Target, the molybdopterin synthase catalytic subunit from Planctomycetales: MIQLTHDPIDFSALTESVRSPACGAVVLFLGTVREMTNGAQTLRLAYDAYPAMAEAKIAELEAMARERWPLQEVRIVHRLGTLELGEVSVAIAVSSPHRADAFDAGRWLIDRFKAVVPIWKQEHWADGTTEWVHPGIADPPAESRESGSPLPRERGQG

Starting design, a 90-residue minibinder: MEIVKEKNKDGVYLKIKPKEDVTEEEKKEIVREAKKEIKGKEKIVKRFQINDLEGVLAIWLFPYKEDEESMEKVEKVAEELAERLKEKFN

Predicted structure:
Amino acid sequence: MIQLTHDPIDFSALTESVRSPACGAVVLFLGTVREMTNGAQTLRLAYDAYPAMAEAKIAELEAMARERWPLQEVRIVHRLGTLELGEVSVAIAVSSPHRADAFDAGRWLIDRFKAVVPIWKQEHWADGTTEWVHPGIADPPAESRESGSPLPRERGQG
Amino acid sequence: MEIVKEKNKDGVYLKIKPKEDVTEEEKKEIVREAKKEIKGKEKIVKRFQINDLEGVLAIWLFPYKEDEESMEKVEKVAEELAERLKEKFN
Repeated sequence: MIQLTHDPIDFSALTESVRSPACGAVVLFLGTVREMTNGAQTLRLAYDAYPAMAEAKIAELEAMARERWPLQEVRIVHRLGTLELGEVSVAIAVSSPHRADAFDAGRWLIDRFKAVVPIWKQEHWADGTTEWVHPGIADPPAESRESGSPLPRERGQG
Repeated sequence: MEIVKEKNKDGVYLKIKPKEDVTEEEKKEIVREAKKEIKGKEKIVKRFQINDLEGVLAIWLFPYKEDEESMEKVEKVAEELAERLKEKFN
């Protein structure tokens, strides 16, 4: 399950929400905005998403993970809109009876989430240029950059 | 090659499972052909994305508007793309 929000992420509440008496382990991952991306200096990031498709992809990833590991809860919150350096863009909480499964599934989910979930970031670089980026294996070409037009509108709200 | 199409209110999704013996170079060719076909439909497809998840290629196509007409056009692009990929790489 994924939640999209324009508000700062309450990752403490997220972490508590996946606890259960059946689980000896909770793993939390926080993605934060870094000052350097692929060797370029980032001033700030803007995130946009397709919510229904993001939900569909997360449901697929969760199902795949549950076939491999015994998981109780998987919850993801991703922040949309403009974020400053150091702010939390994504929180992923995973619970499992045992720590090895929670860590392994957590690592696997984090890596696949970044690759396939339709959430884009717009890099605002120090040279004043911008680019919408998705960290997939087949990186999108620059056609998502508008030629003299306004930025694409956001589809919906989280 | 097996291709499954799904859609929701945001767009159309193609899940492509190549044959087990497909090479990384052949996968790159599938991606290149898909990009070429989708770029020819830029007036219909606002945004697209192609991902590889453990050997399964995912192609997402998004309309300009959240209405039935725009979605039907994107869905038709997805169907035509699936047919072309099967013809060329099957």

The site spanned two helical stretches of the target, Ala52 to Arg68 and Trp108 to Val116, together with nearby Tyr50, Pro118, Trp120 and a loop beginning at His134. The starting binder met this surface mainly with four strands and their connecting loops. All structures and binding effects described here were predicted by computation, not measured. Each variant was compared with the template, meaning the best design up to that point. All changes were made in the binder.

## Variant 1

Leu53Phe/Phe62Tyr underperformed the starting design in silico and was not kept. Binder Leu53, on strand 3, had nestled against target Leu61, Met64, Arg112 and Val116, while Phe62, on strand 4, had rested on target Tyr50, Met53 and Trp120. The variant could not be placed reliably on the target. An added ring or hydroxyl may have crowded these largely nonpolar patches.

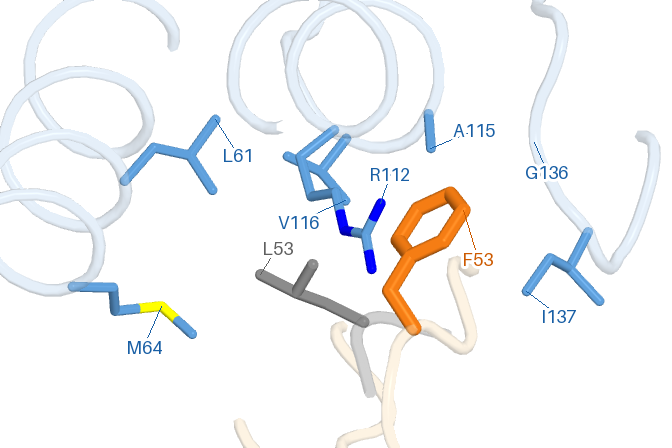
Leu53Phe overlaid on the template pose near target Leu61, Met64, Arg112 and Val116, with the old side chain gray, the new one orange and target residues blue. Each close-up shows one of several predicted models, with close polar atoms joined by dashes; the text goes by what most predictions agree on, which may be fewer bonds.

## Variant 2

Gln49His/Trp60Asp was predicted to bind far more tightly and became the template. On strand 3, Gln49 had hydrogen-bonded to target His134; the histidine instead bonded to the backbone of target Ala115 and lay against Val116. On strand 4, Trp60 had covered target Lys57, Val116, Val117 and Pro118, whereas the aspartate formed a salt bridge with Lys57.

The binder shifted, bringing its Phe62 onto target Pro118 and giving up a few contacts elsewhere. A small acid may suit the neighboring lysine better than a bulky indole does, although the two changes were not separated.

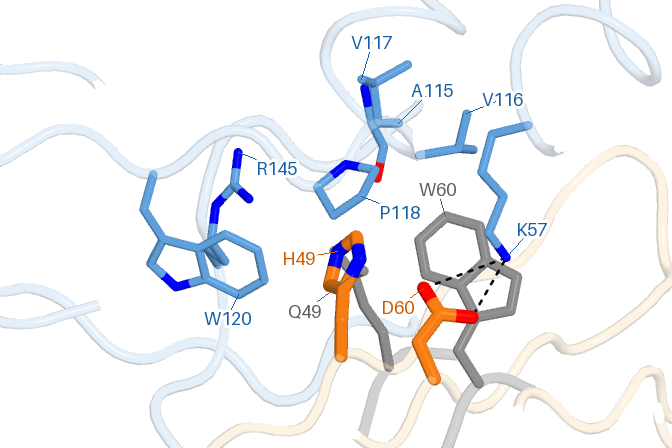
Gln49His/Trp60Asp with target Lys57, Ala115, Val116 and Pro118.

## Variant 3

Ile50Ser/Phe62Arg was predicted to be severely damaging and was dropped. Ile50, on strand 3, had only grazed target Gly136 and Ile137, but Phe62 had been seated on target Tyr50, Met53 and Pro118. No dependable pose emerged. Placing a charge in that hydrophobic patch was a plausible cause, though serine may also have weakened the strand.

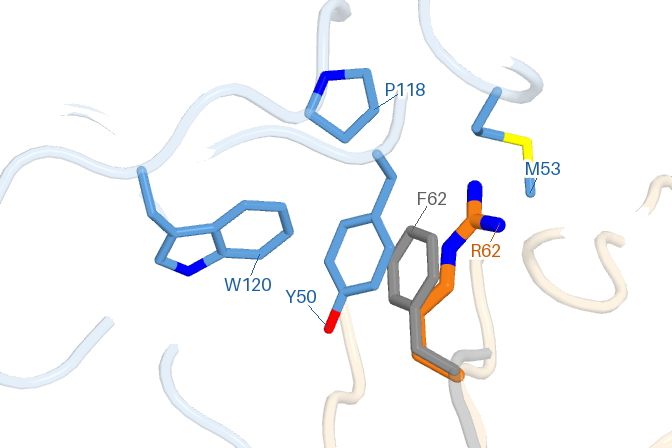
Phe62Arg overlaid on the template pose, beside target Tyr50, Met53, Pro118 and Trp120.

## Variant 4

Asn51Ser outperformed the template in silico and replaced it. Both side chains touched target Val116 from strand 3, so the local contact did not explain the gain. Elsewhere, binder Lys35 acquired a salt bridge with target Asp139, His49 reached target Pro118, and Glu54 regained a hydrogen bond to target Trp108 while leaving Met64. The smaller residue may have let its neighbors settle more favorably.

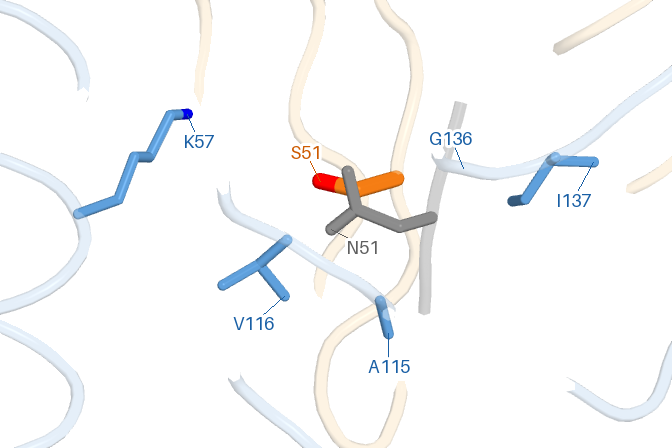
Asn51Ser with target Ala115, Val116, Gly136 and Ile137.

## Variant 5

Lys39Arg made essentially no difference in silico, and the template was retained. Lys39, on the binder's first helix, had brushed target Asp139, and the arginine found no stable partner. The change preserved a positive charge at the rim of the interface, where little appeared to depend on it.

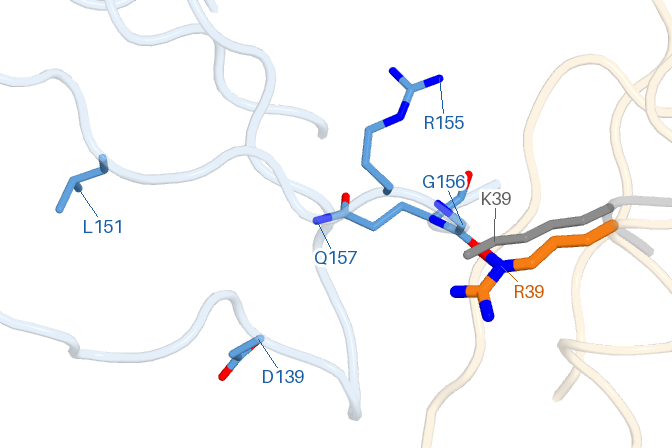
Lys39Arg with target Asp139 and Arg155.

## Variant 6

Tyr13Phe was predicted to be tolerated, with no advantage that would make it the template. Tyr13, on strand 2, had leaned on target Met53 and hydrogen-bonded to target Glu60. Phenylalanine kept the first contact but lacked the hydroxyl for the second, while binder His49 picked up target Gly136. The bond was apparently dispensable, perhaps because water can serve an exposed glutamate equally well.

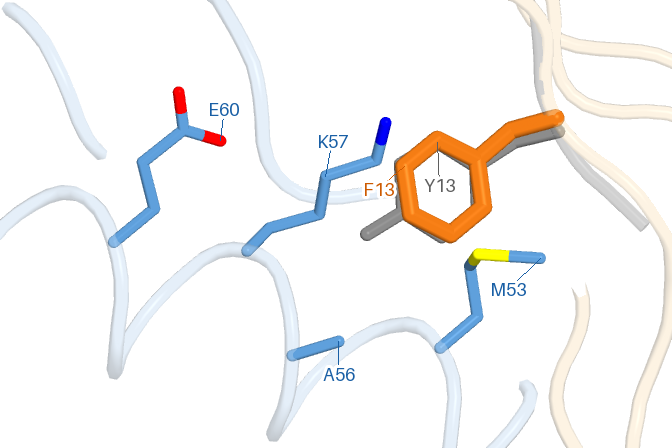
Tyr13Phe with target Met53, Lys57 and Glu60.

## Variant 7

Lys9Trp/Phe62Ile fell far below the template in silico and was discarded. Lys9, in the loop after strand 1, had touched target Ala52, and Phe62 had spanned target Tyr50, Met53, Pro118 and Trp120. The variant's position on the target was uncertain. A branched isoleucine may not cover the same area as a flat ring, and tryptophan may have been too large for the loop.

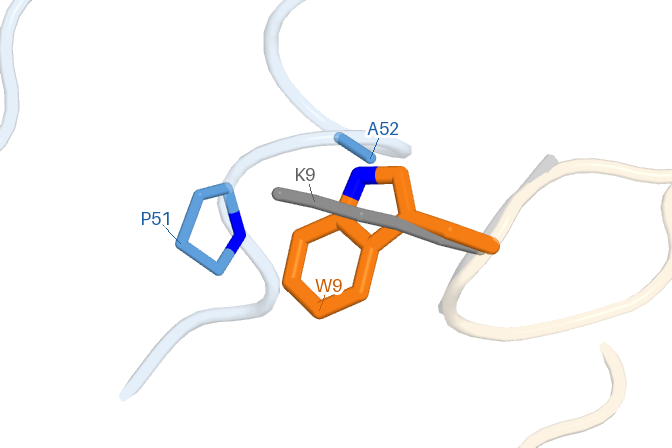
Lys9Trp overlaid on the template pose, next to target Pro51 and Ala52.

## Variant 8

Ile50Met was predicted to be neutral and was not carried forward. In the template, binder Ile50 made both a backbone-to-backbone hydrogen bond and a side-chain contact with target Ile137. Methionine preserved only the bond. This suggested that the position served mainly through its backbone, leaving some freedom in the side chain.

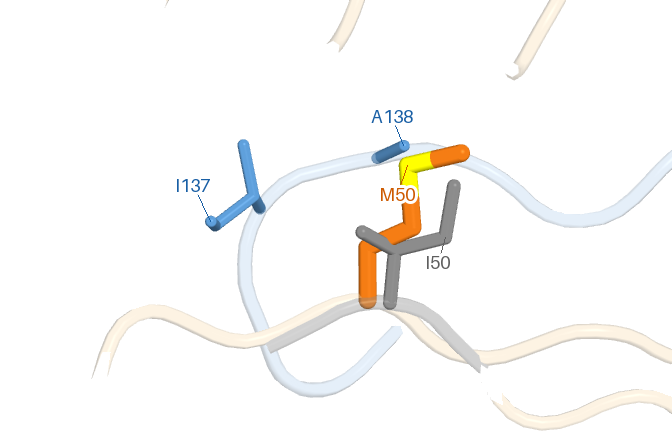
Ile50Met with target Ile137 and Ala138.

## Variant 9

Asp52Gly/Asp60Glu was predicted to bind more weakly, so the template stood. Position 52, on strand 3, was marginal to the interface with either residue. Binder Glu60 kept the aspartate's contact with target Met53 and its salt bridge with Lys57, but the pose moved. Binder Glu6 came close to the like-charged target Glu60, and the binder's links to target Asp139, Ile137 and Trp108 (a salt bridge and two hydrogen bonds) were lost. Either the longer acid or a flexible glycine in the strand could have disturbed the fit.

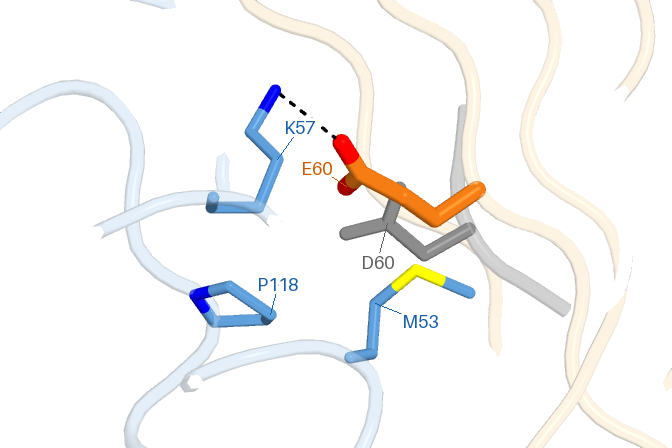
Asp60Glu with target Met53, Lys57 and Pro118.

## Variant 10

Gly11Leu/Lys46Val underperformed by a wide margin in silico and was set aside. Gly11, on strand 2, had only skimmed target Met53, as Lys46, on strand 3, had target Tyr50. Those slight contacts did not explain the result, and the variant gave no trustworthy pose. Glycine just after a turn may have supplied a backbone shape, or clearance, that leucine could not.

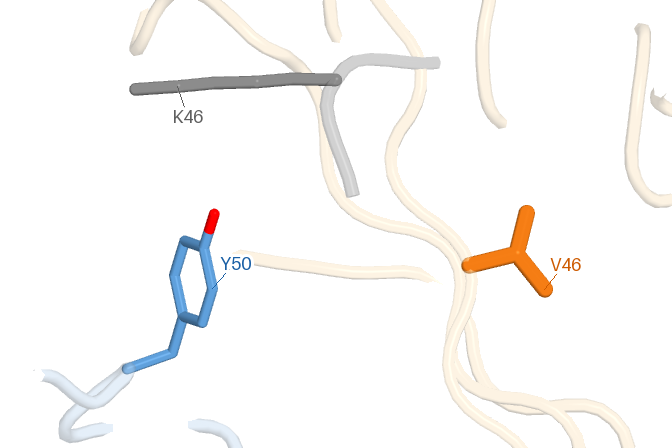
Lys46Val overlaid on the template pose, near target Tyr50.

## Variant 11

His49Tyr/Glu54His was predicted to be damaging and was not adopted. Binder His49 had fitted among target Val116, Pro118, Trp120 and Pro135, with a hydrogen bond to the Pro135 backbone. Tyrosine kept only Val116 of these and bonded to the backbones of target Ala115 and Gly136.

Glu54, in the loop after strand 3, had formed salt bridges with target Arg68 and Arg112 and a hydrogen bond with Trp108. Histidine still reached all three, but offered the arginines only hydrogen bonds. The pose shifted, and salt bridges to target Asp48 and Asp139 also disappeared. Losing the negative charge beside two arginines probably contributed, although the larger ring at binder position 49 may have mattered too.

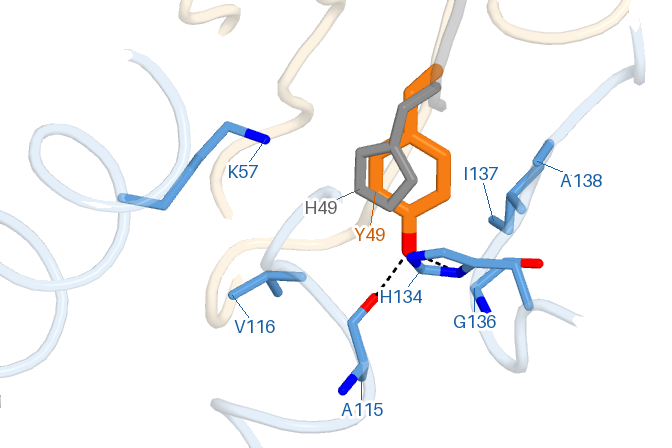
His49Tyr with target Ala115, Val116, His134 and Gly136.

## Variant 12

Gly11Phe/Phe62Leu was predicted to bind much more weakly and was dropped. The new ring at binder position 11 reached target Met53 and Ala56, but Leu62 retained only target Tyr50, losing Met53, Pro118 and Trp120. In the displaced pose, binder Asn8 no longer lay against target Ala52 and Met53, nor Asp10 against Tyr50. The added bulk may have pushed the turn away while leucine underfilled the aromatic patch.

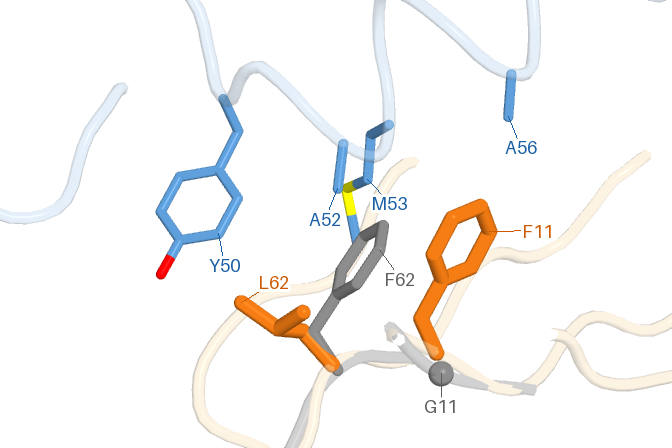
Gly11Phe/Phe62Leu with target Tyr50, Ala52, Met53 and Ala56, the template binder overlaid on the variant's pose.

## Variant 13

Tyr13Asp performed on a par with the template in silico and was not kept. The aspartate still touched target Met53 and exchanged the hydrogen bond to target Glu60 for a salt bridge with Lys57. It also sat near the negative charge of that glutamate, while binder Lys15 approached the positive target Lys57. Attraction and repulsion may have cancelled, and an aromatic ring did not appear necessary here.

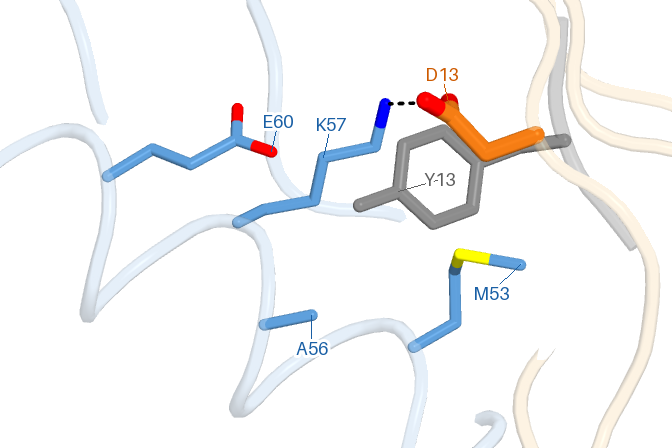
Tyr13Asp with target Met53, Lys57 and Glu60.

## Variant 14

Lys9Leu/Leu53Val was predicted to be highly damaging, leaving the template in place. It replaced the loop lysine beside target Ala52 and shortened the side chain that met target Leu61, Met64, Arg112 and Val116. No reliable complex was obtained. Valine may have been too short to bridge the two target helices, but an effect of the loop change could not be excluded.

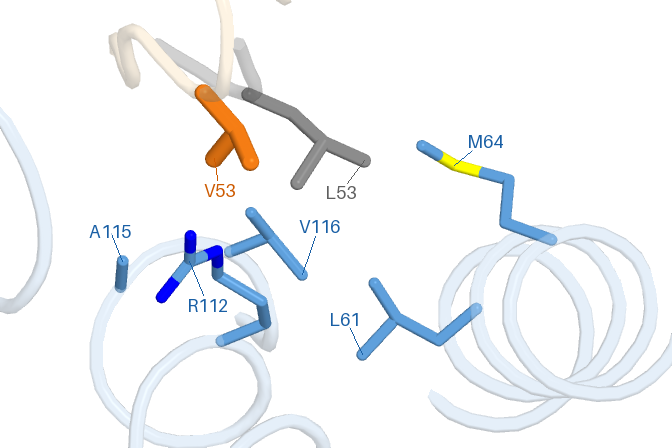
Leu53Val overlaid on the template pose, among target Leu61, Met64, Arg112 and Val116.

## Variant 15

Asp60Val underperformed in silico and was discarded. Valine kept the contact with target Met53 but could not form the salt bridge with Lys57. Binder Glu6 also drew near target Glu60, and binder Asn8 traded its contact with target Met53 for a hydrogen bond to the Ala52 backbone. As a lone change, this supported a role for the charge pair, although the glutamate variant had shown that the bridge alone did not secure a good fit.

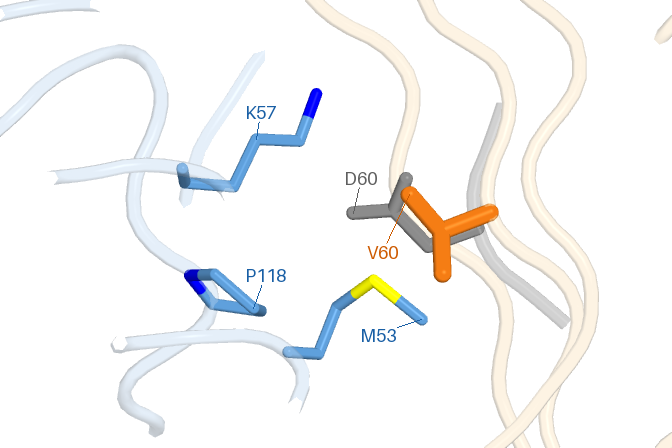
Asp60Val with target Met53, Lys57 and Pro118.

## Variant 16

Lys35Phe/Phe48Tyr was predicted to be advantageous and became the template. Lys35, on the first helix, had touched target Ala138, hydrogen-bonded to the Ile137 backbone and formed a salt bridge with Asp139. Phenylalanine gave up both polar links and lay along the target loop from Ile137 to Pro140. On strand 3, Phe48 had scarcely reached target Trp120, whereas the tyrosine rested against His134. Broader packing on this loop may have outweighed the polar losses, but neither change was tested alone.

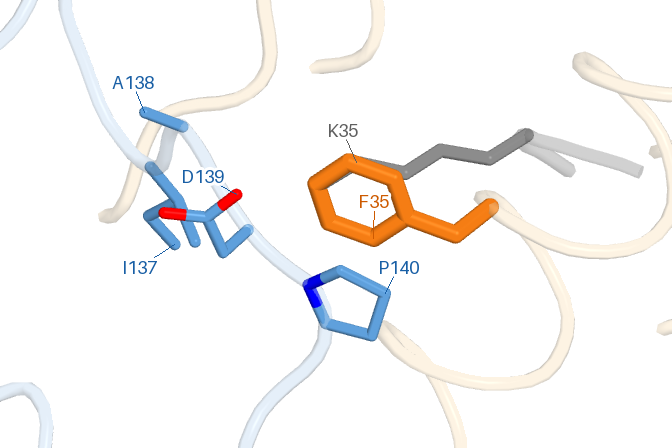
Lys35Phe with target Ile137, Ala138, Asp139 and Pro140.

## Variant 17

Lys39Arg, made on the new template, was again predicted to be neutral and was not retained. Here the lysine had no persistent target contact, while the arginine formed a salt bridge with target Asp139. A bridge to a flexible, exposed loop may barely repay the cost of ordering and desolvating both partners.

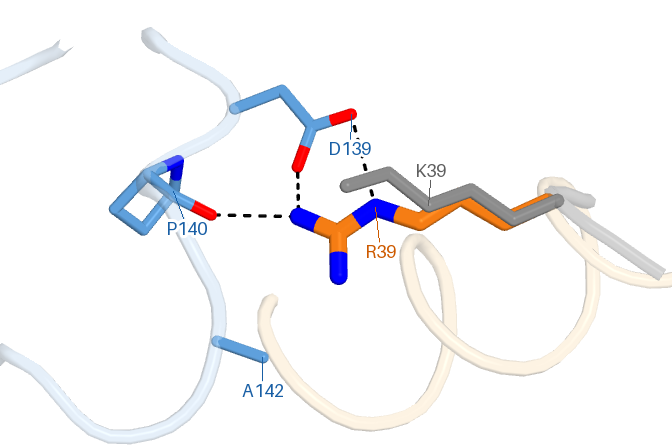
Lys39Arg with target Asp139, Pro140 and Ala142.

## Final design and site preferences

The best design was variant 16, carrying Lys35Phe/Phe48Tyr/Gln49His/Asn51Ser/Trp60Asp. It far outperformed the starting design in silico, and its interface was modelled with confidence.

Final sequence: MEIVKEKNKDGVYLKIKPKEDVTEEEKKEIVREAFKEIKGKEKIVKRYHISDLEGVLAIDLFPYKEDEESMEKVEKVAEELAERLKEKFN

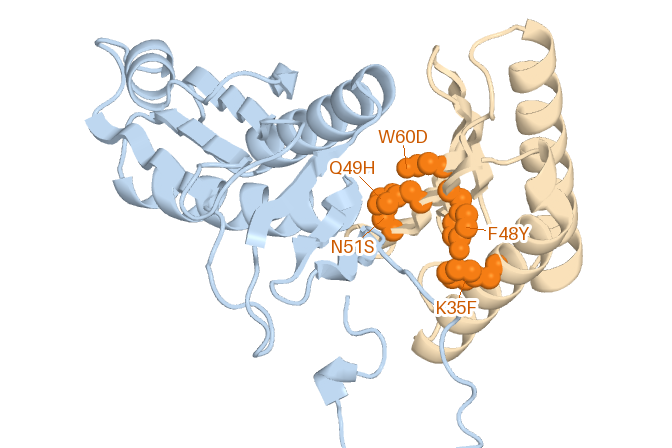
The final complex, with the target pale blue, the binder pale orange and side chains that differ from the start as orange spheres.

The predictions favored two hydrophobic anchors on the binder: Phe62 against target Tyr50, Met53, Pro118 and Trp120, and Leu53 against target Leu61, Met64, Arg112 and Val116. Every variant replacing either fared worse, though always with a second change present. They also favored acids facing the target's basic residues, with binder Asp60 at Lys57 and Glu54 at Arg68 and Arg112.

Near target Val116, the preferred binder residues were His49 and a small Ser51. The target loop from His134 onward was best met by the aromatic pair Phe35 and Tyr48, alongside the backbone hydrogen bond from binder position 50 to target Ile137. Binder positions 13 and 39 were permissive, and new salt bridges there brought no predicted gain.

The predictions argued against resizing the anchors, removing either acid, or bringing binder Glu6 toward target Glu60. On evidence from paired changes only, they also disfavored large hydrophobic residues at binder positions 9 and 11, around the turn that meets target Ala52 and Met53.